# A nanobody against an Isosphaeraceae carboxypeptidase regulatory-like domain-containing protein

The starting design was a nanobody (VHH) that sat across strands and loops of a carboxypeptidase regulatory-like domain-containing protein from Isosphaeraceae. Every structure and outcome here reflects a computed view of the interface, not a laboratory measurement.

Target sequence: MILDRRAAMLAALLLPFAGSGCGGVPEAAAKLSTTVPVQGKVTYKGKPLTHGTVVFEPDAGREAHGEIGPDGGYTLSTFKAGDGAVAGKHRISISGLNKKDLPLKYHAPSSSAIEFEVGADKSDYPIDLK

Starting design: QVQLQESGGGLVQAGGSLRLSCAASGSISSFNILDWDRQAPGKQRELVATINSRGKISYADSVKGRFTISRDNAKNTVYLQMNSLKPEDTAVYYCNAAKYVRGNIVDNYWGQGTQVTVSS

Computed backbone of the complex, before any changes:
Amino acid sequence: MILDRRAAMLAALLLPFAGSGCGGVPEAAAKLSTTVPVQGKVTYKGKPLTHGTVVFEPDAGREAHGEIGPDGGYTLSTFKAGDGAVAGKHRISISGLNKKDLPLKYHAPSSSAIEFEVGADKSDYPIDLK
Amino acid sequence: QVQLQESGGGLVQAGGSLRLSCAASGSISSFNILDWDRQAPGKQRELVATINSRGKISYADSVKGRFTISRDNAKNTVYLQMNSLKPEDTAVYYCNAAKYVRGNIVDNYWGQGTQVTVSS
């Protein structure tokens, strides 16, 4: 197979689908395969970051990444561009910056101490690094 | 370009075990994400297990406690150990390797899949 890039997990977008009226789908399986939109801005000491990458690492499911633009804005991708992140609790980190520009604790989800509960009820997740 | 090839599928009775392998034609150590997915006939493809570059692992609730994902970077191989198999686990299983650059998906490779059939 020369190109396997089109086998993206489009099926993950079908929860809740028409089958919910008839067949039911396990909520946990749907959670890992379905994303919700996530975007926001990243600031450090009150100023927008202008590059780097936001990483959302969930308790369950595949992680999401988003490039930080010149205004500090980011939009997450998990399975395809712009599709967001799986619902649930996420630990946040910022990669692609050196420790001179951003303290190392923010570079890993285990040390950043930043958590969000991602859900369908909101899409804006500002990140204020201190 | 990296090619992925799954193996280890087959027919097994309920309660049995199988170990799936996903052999990569190149290094898997640089990928952010290594996944196992499955698709049953007439159903949507679902994520079964994922392991990231930091070693964090998670599973779909339907397989938690029964399936174990692992990786061997020296052999460029990802594994899925499947124990206590149920008829509901019948599906084609696919491995996936994905890499992000600056938050954008730049490499997203899939294998052709391996059939797992669990008889009652």

Numbering is sequential along each chain, with no antibody scheme, and residues belong to the binder unless marked as the target's.

Target R62 formed a salt bridge with D35 and a hydrogen bond with N96, while I33 lay against target R62 and E63. In CDR2, N52 and R54 engaged the acidic target residues E57 and E63. CDR3 reached target H65, E67 and the loop around target F79, and framework L47 met a target helix.

## Trial 1: G103A/N108I

Under G103A/N108I, interaction with the target was predicted to be disfavoured, so the starting design remained the incumbent, the best design so far. Both CDR3 positions only grazed the target, before and after. The pose moved, however: Y100 traded its hydrogen bond to the target T78 backbone for one to target E63, N104 lost its bond to target E67, and I105 left target F79. Neither change could be blamed alone.

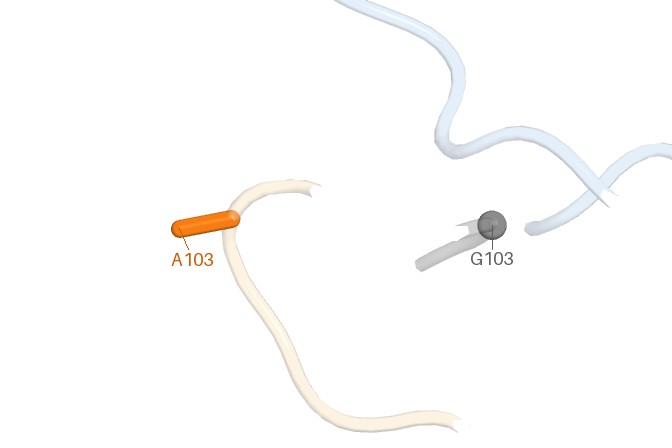
G103A, with the old binder laid onto the new pose, the old side chain gray and the new one orange; target residues, blue in close-ups, are too distant to appear here. These views use one predicted model apiece and draw its polar contacts as dashes; the text follows the consensus of the predictions, so the two can differ.

## Trial 2: I105L

With I105L, predicted engagement was enhanced, and this design became the incumbent. Both side chains at this CDR3 position packed against target F79 and K80. Leucine branches farther from the backbone, which may have let the loop settle differently. As the pose adjusted, N32 gained packing on target H65, N52 on target E63, and K56 bonded to the target P58 backbone, although other contacts, including S58 with target A60, lapsed.

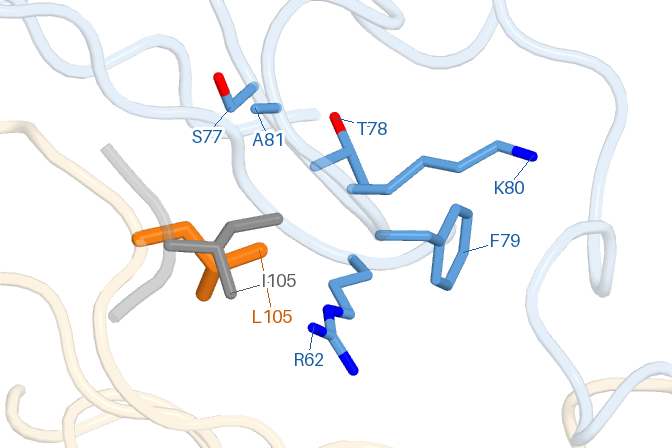
I105L near target R62, F79 and K80, with the old binder laid onto the new pose.

## Trial 3: S58Y

Modelled binding strength for S58Y seemed level with the incumbent, so serine stayed. In CDR2, S58 had hydrogen-bonded to the target G61 backbone, whereas tyrosine lay against target A60 and G61. Packing on these small loop residues may have offset the lost bond.

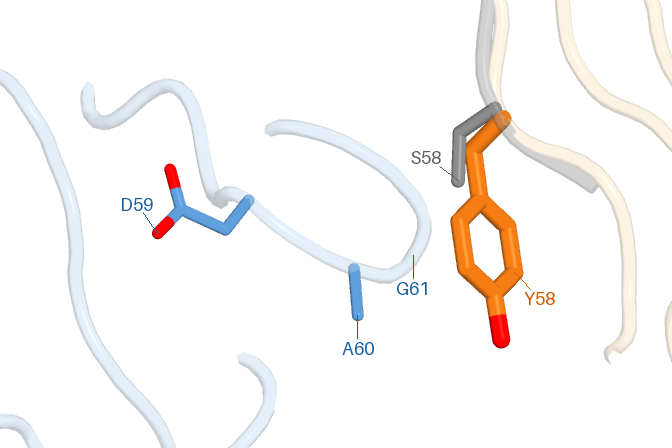
S58Y beside target D59, A60 and G61.

## Trial 4: N32A

Under N32A, the computed interaction was disfavoured, and the change was dropped. N32 in CDR1 had rested on target H65, but the shorter alanine found no lasting partner. S53 gained hydrogen bonds to target E63, while R54 lost its salt bridges to target E57 and E63. N32 may therefore have helped hold a pose that suited CDR2.

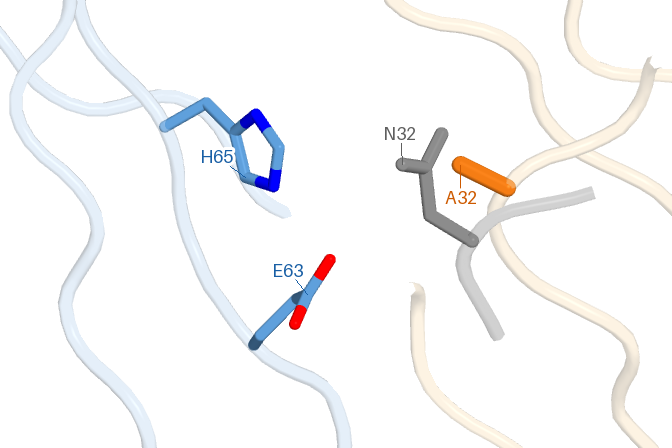
N32A with target E63 and H65.

## Trial 5: N96H/A98I

When the binder took on N96H/A98I, predicted engagement was severely impaired, and neither change was kept. N96, at the base of CDR3, had hydrogen-bonded to target R62; histidine merely brushed it, as did both alanine and isoleucine at 98. Losing the bond or adding bulk beside the arginine could each have been responsible.

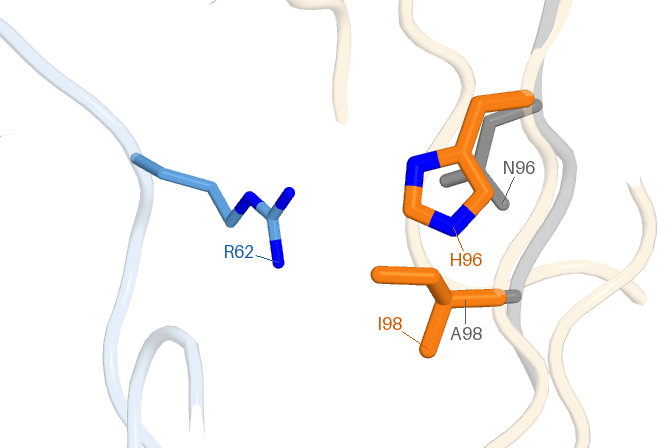
N96H/A98I around target R62, with the old binder laid onto the new pose.

## Trial 6: N104G

Predicted binding for N104G was about equal to the incumbent's, and it was not adopted. The asparagine's hydrogen bond to target E67 gave way to bonds from the glycine backbone to target E67 and S77. The main chain apparently could stand in for the side chain here.

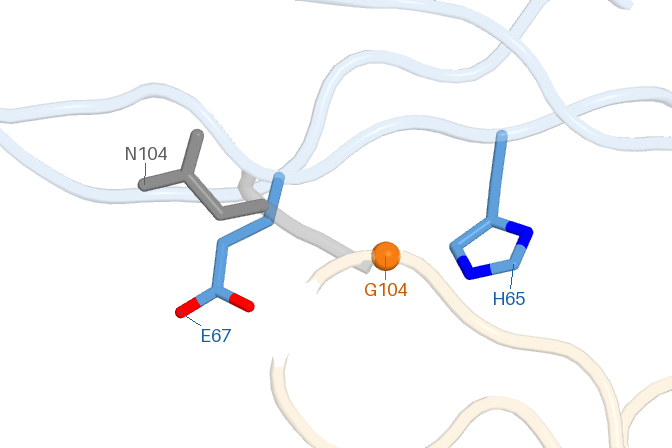
N104G near target H65 and E67.

## Trial 7: G103A

Under G103A alone, the modelled interaction was essentially unaffected, and glycine stayed. In the incumbent, the G103 backbone bonded to target T53; alanine lost that bond and only skimmed target E67, while Y100 gained contacts with target E63. This cast suspicion on N108I in trial 1, though that trial preceded I105L.

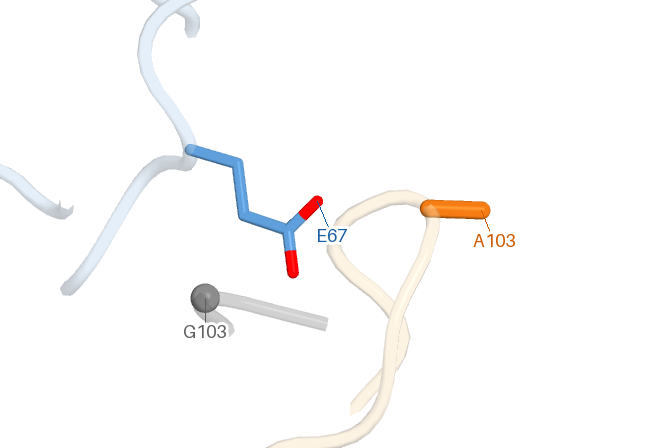
G103A near target E67, with the old binder laid onto the new pose.

## Trial 8: I33F/Y100N

With I33F/Y100N, engagement was predicted to be preserved, and the incumbent stood. In CDR1, phenylalanine covered target R62 and E63 as isoleucine had. In CDR3, N100 still met target H65 but lacked the tyrosine's packing on target S77 and its bonds to the backbone of target S77 and T78. A new salt bridge from K56 to target E57 may have compensated, or the changes may have offset each other.

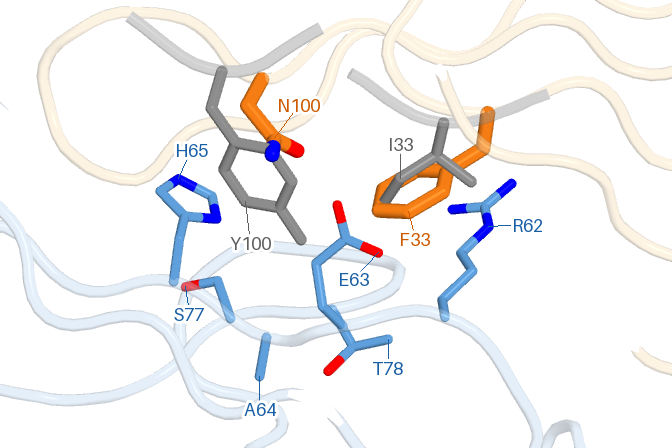
I33F/Y100N among target R62, E63, H65, S77 and T78.

## Trial 9: N104R

Computed binding strength for N104R seemed level with the incumbent, so asparagine was retained. Arginine replaced the hydrogen bond to target E67 with a salt bridge and packing. Such charge pairs can yield little net gain, since both partners must shed water and a long side chain must become ordered.

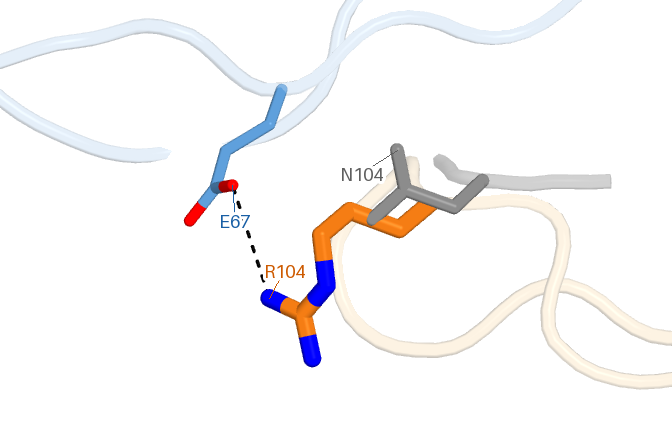
N104R beside target E67.

## Trial 10: R54M/N108W

Under R54M/N108W, the predicted interaction was strongly disfavoured, and both changes were discarded. Methionine kept the packing on target P109 but, being neutral, gave up the salt bridges to target E57 and E63. Tryptophan exchanged a hydrogen bond to the target F79 backbone for packing on target A29, R62 and F79, while L105 slipped off target F79. The lost charge was a plausible cause, but the tryptophan's bulk could not be excluded.

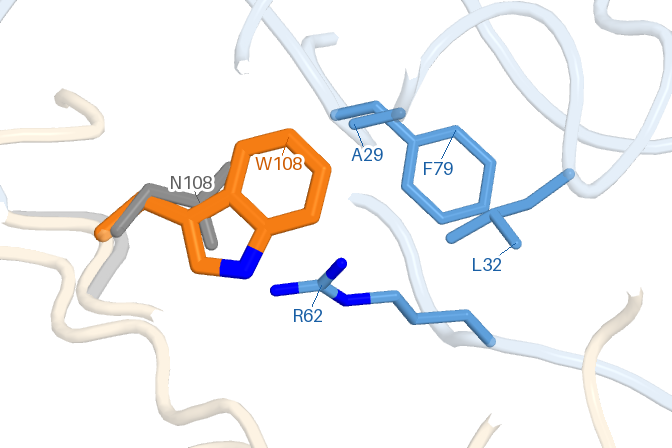
N108W among target A29, L32, R62 and F79, with the old binder laid onto the new pose.

## Trial 11: I33F/A98V

When the binder took on I33F/A98V, modelled engagement was greatly impaired, and the incumbent stayed. F33 held target R62 but lost target E63, and valine, like alanine, scarcely reached target R62. I33F had been tolerated alongside Y100N, whereas both variants enlarging A98 fell sharply. That suggested little room at 98, although it was never changed alone.

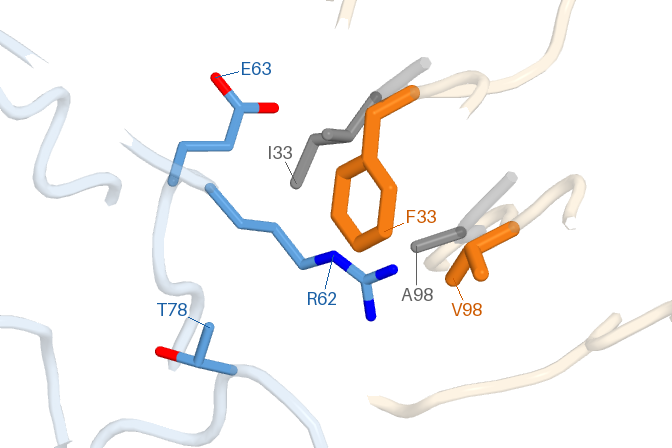
I33F/A98V with target R62, E63 and T78.

## Trial 12: G103W

Expected binding strength for G103W was on a par with the incumbent, and the change was not carried forward. The backbone hydrogen bond at 103 moved from target T53 to target E67. The large ring gained no packing on the target, suggesting that it pointed away from the interface.

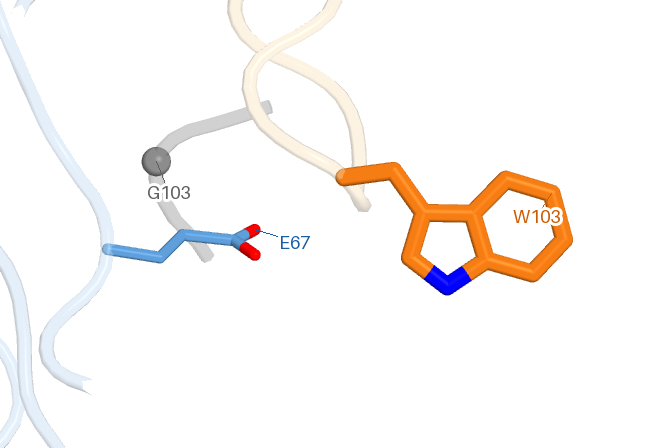
G103W near target E67, with the old binder laid onto the new pose.

## Trial 13: G103I

Under G103I, the interaction was computed to be disfavoured, so glycine remained. The backbone again switched from target T53 to target E67, and N32 left target H65. Both had also happened with tryptophan, so these contacts did not explain the difference. Isoleucine's branching next to the backbone may have restricted the loop in a way alanine and tryptophan did not.

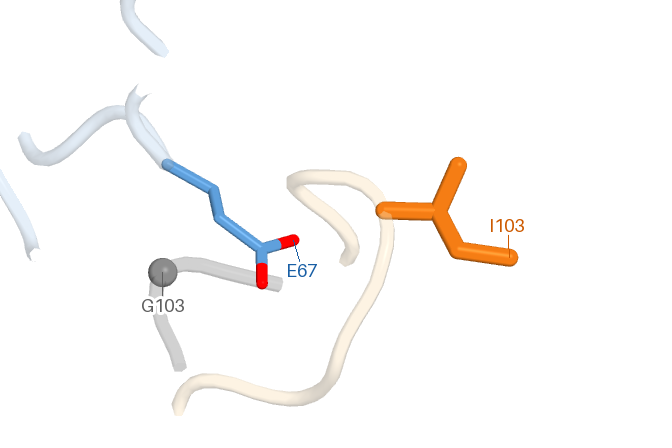
G103I near target E67, with the old binder laid onto the new pose.

## Trial 14: I33V/Y100F

With I33V/Y100F, predicted engagement was enhanced, and both changes joined I105L in the incumbent. The smaller valine still packed against target R62 and E63. Phenylalanine, lacking the hydroxyl, gave up the bonds to the target backbone and lay against target H65, S77 and now T78.

Elsewhere, the L47 backbone bonded to target S33, and K56 and S58 regained packing on target D59 and A60, though L105 left target F79. Trimming the side chains may have seated the binder better, but neither change could be credited separately.

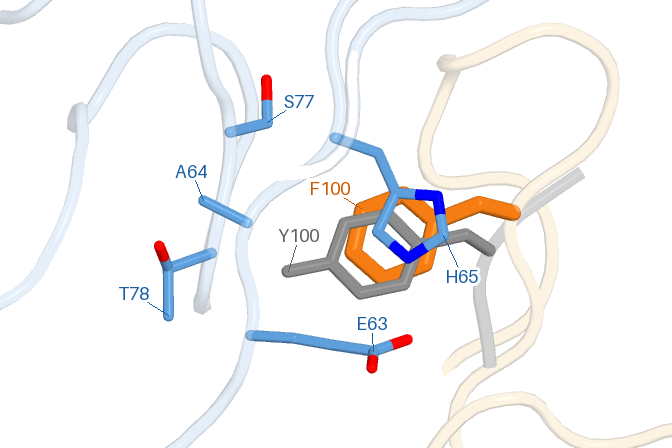
Y100F among target E63, H65, S77 and T78.

## Trial 15: G103R

Modelled binding for G103R seemed level with the new incumbent, which was retained. The backbone bond again moved from target T53 to target E67, but arginine formed no salt bridge with that glutamate. N104 and F100 rearranged their contacts without evident net benefit.

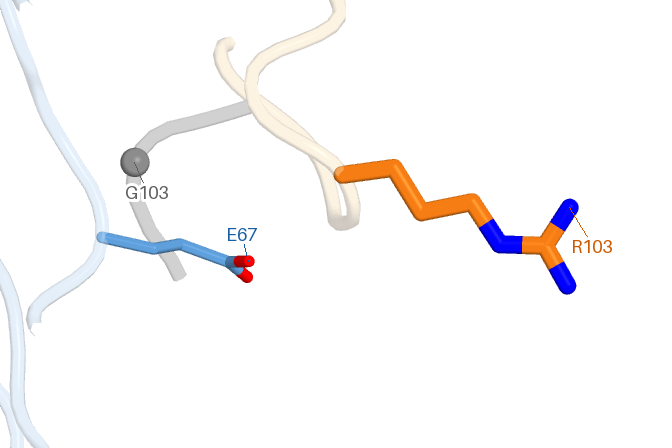
G103R near target E67, with the old binder laid onto the new pose.

## Trial 16: V33I/F100L

Under V33I/F100L, the predicted interaction was heavily disfavoured, and the incumbent stood. Isoleucine met target R62 and E63 just as valine had, but leucine reached only target H65, losing target S77 and T78. N32, T50 and L105 also lost packing. Removing the ring may have mattered, yet N100 had been tolerated alongside F33, so the combination at 33 and 100 may have counted for more than either residue.

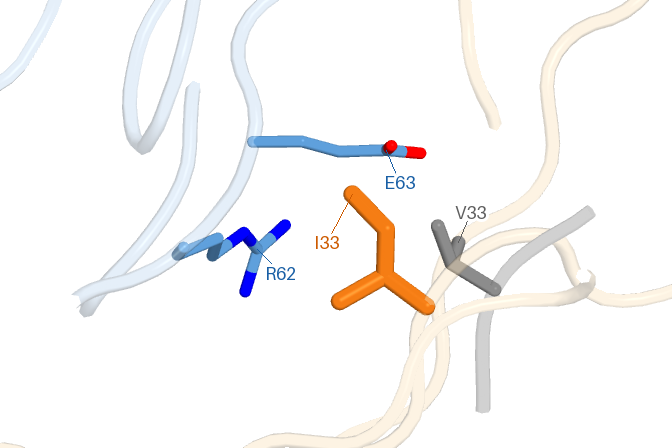
V33I beside target R62 and E63.

## The final design: I33V/Y100F/I105L

The best design overall came from trial 14. It was predicted to bind far better than the start, with a confidently modelled interface.

Final design: QVQLQESGGGLVQAGGSLRLSCAASGSISSFNVLDWDRQAPGKQRELVATINSRGKISYADSVKGRFTISRDNAKNTVYLQMNSLKPEDTAVYYCNAAKFVRGNLVDNYWGQGTQVTVSS

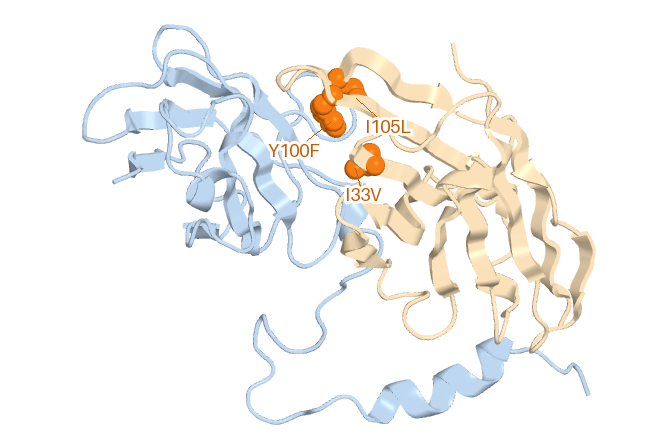
The whole final complex, with the target pale blue, the binder pale orange and the I33V/Y100F/I105L side chains as orange spheres.

## What this target wants from a binder

The predictions favoured a polar core: acidic D35 and the N96 amide facing target R62, with basic R54 and the N52 amide facing target E57 and E63. Around it, they favoured N32 against target H65, leucine at 105 against target K80, and a small aliphatic V33 paired with an aromatic F100 spanning target H65, S77 and T78.

Positions 58 and 104 accepted the alternatives tried without predicted gain, as did 103, except for isoleucine. The predictions argued against shortening N32 to alanine and against V33I/F100L. They also cautioned against enlarging A98, replacing N96, neutralizing R54 or putting a bulky hydrophobic residue at 108, though each of those was seen only alongside another change.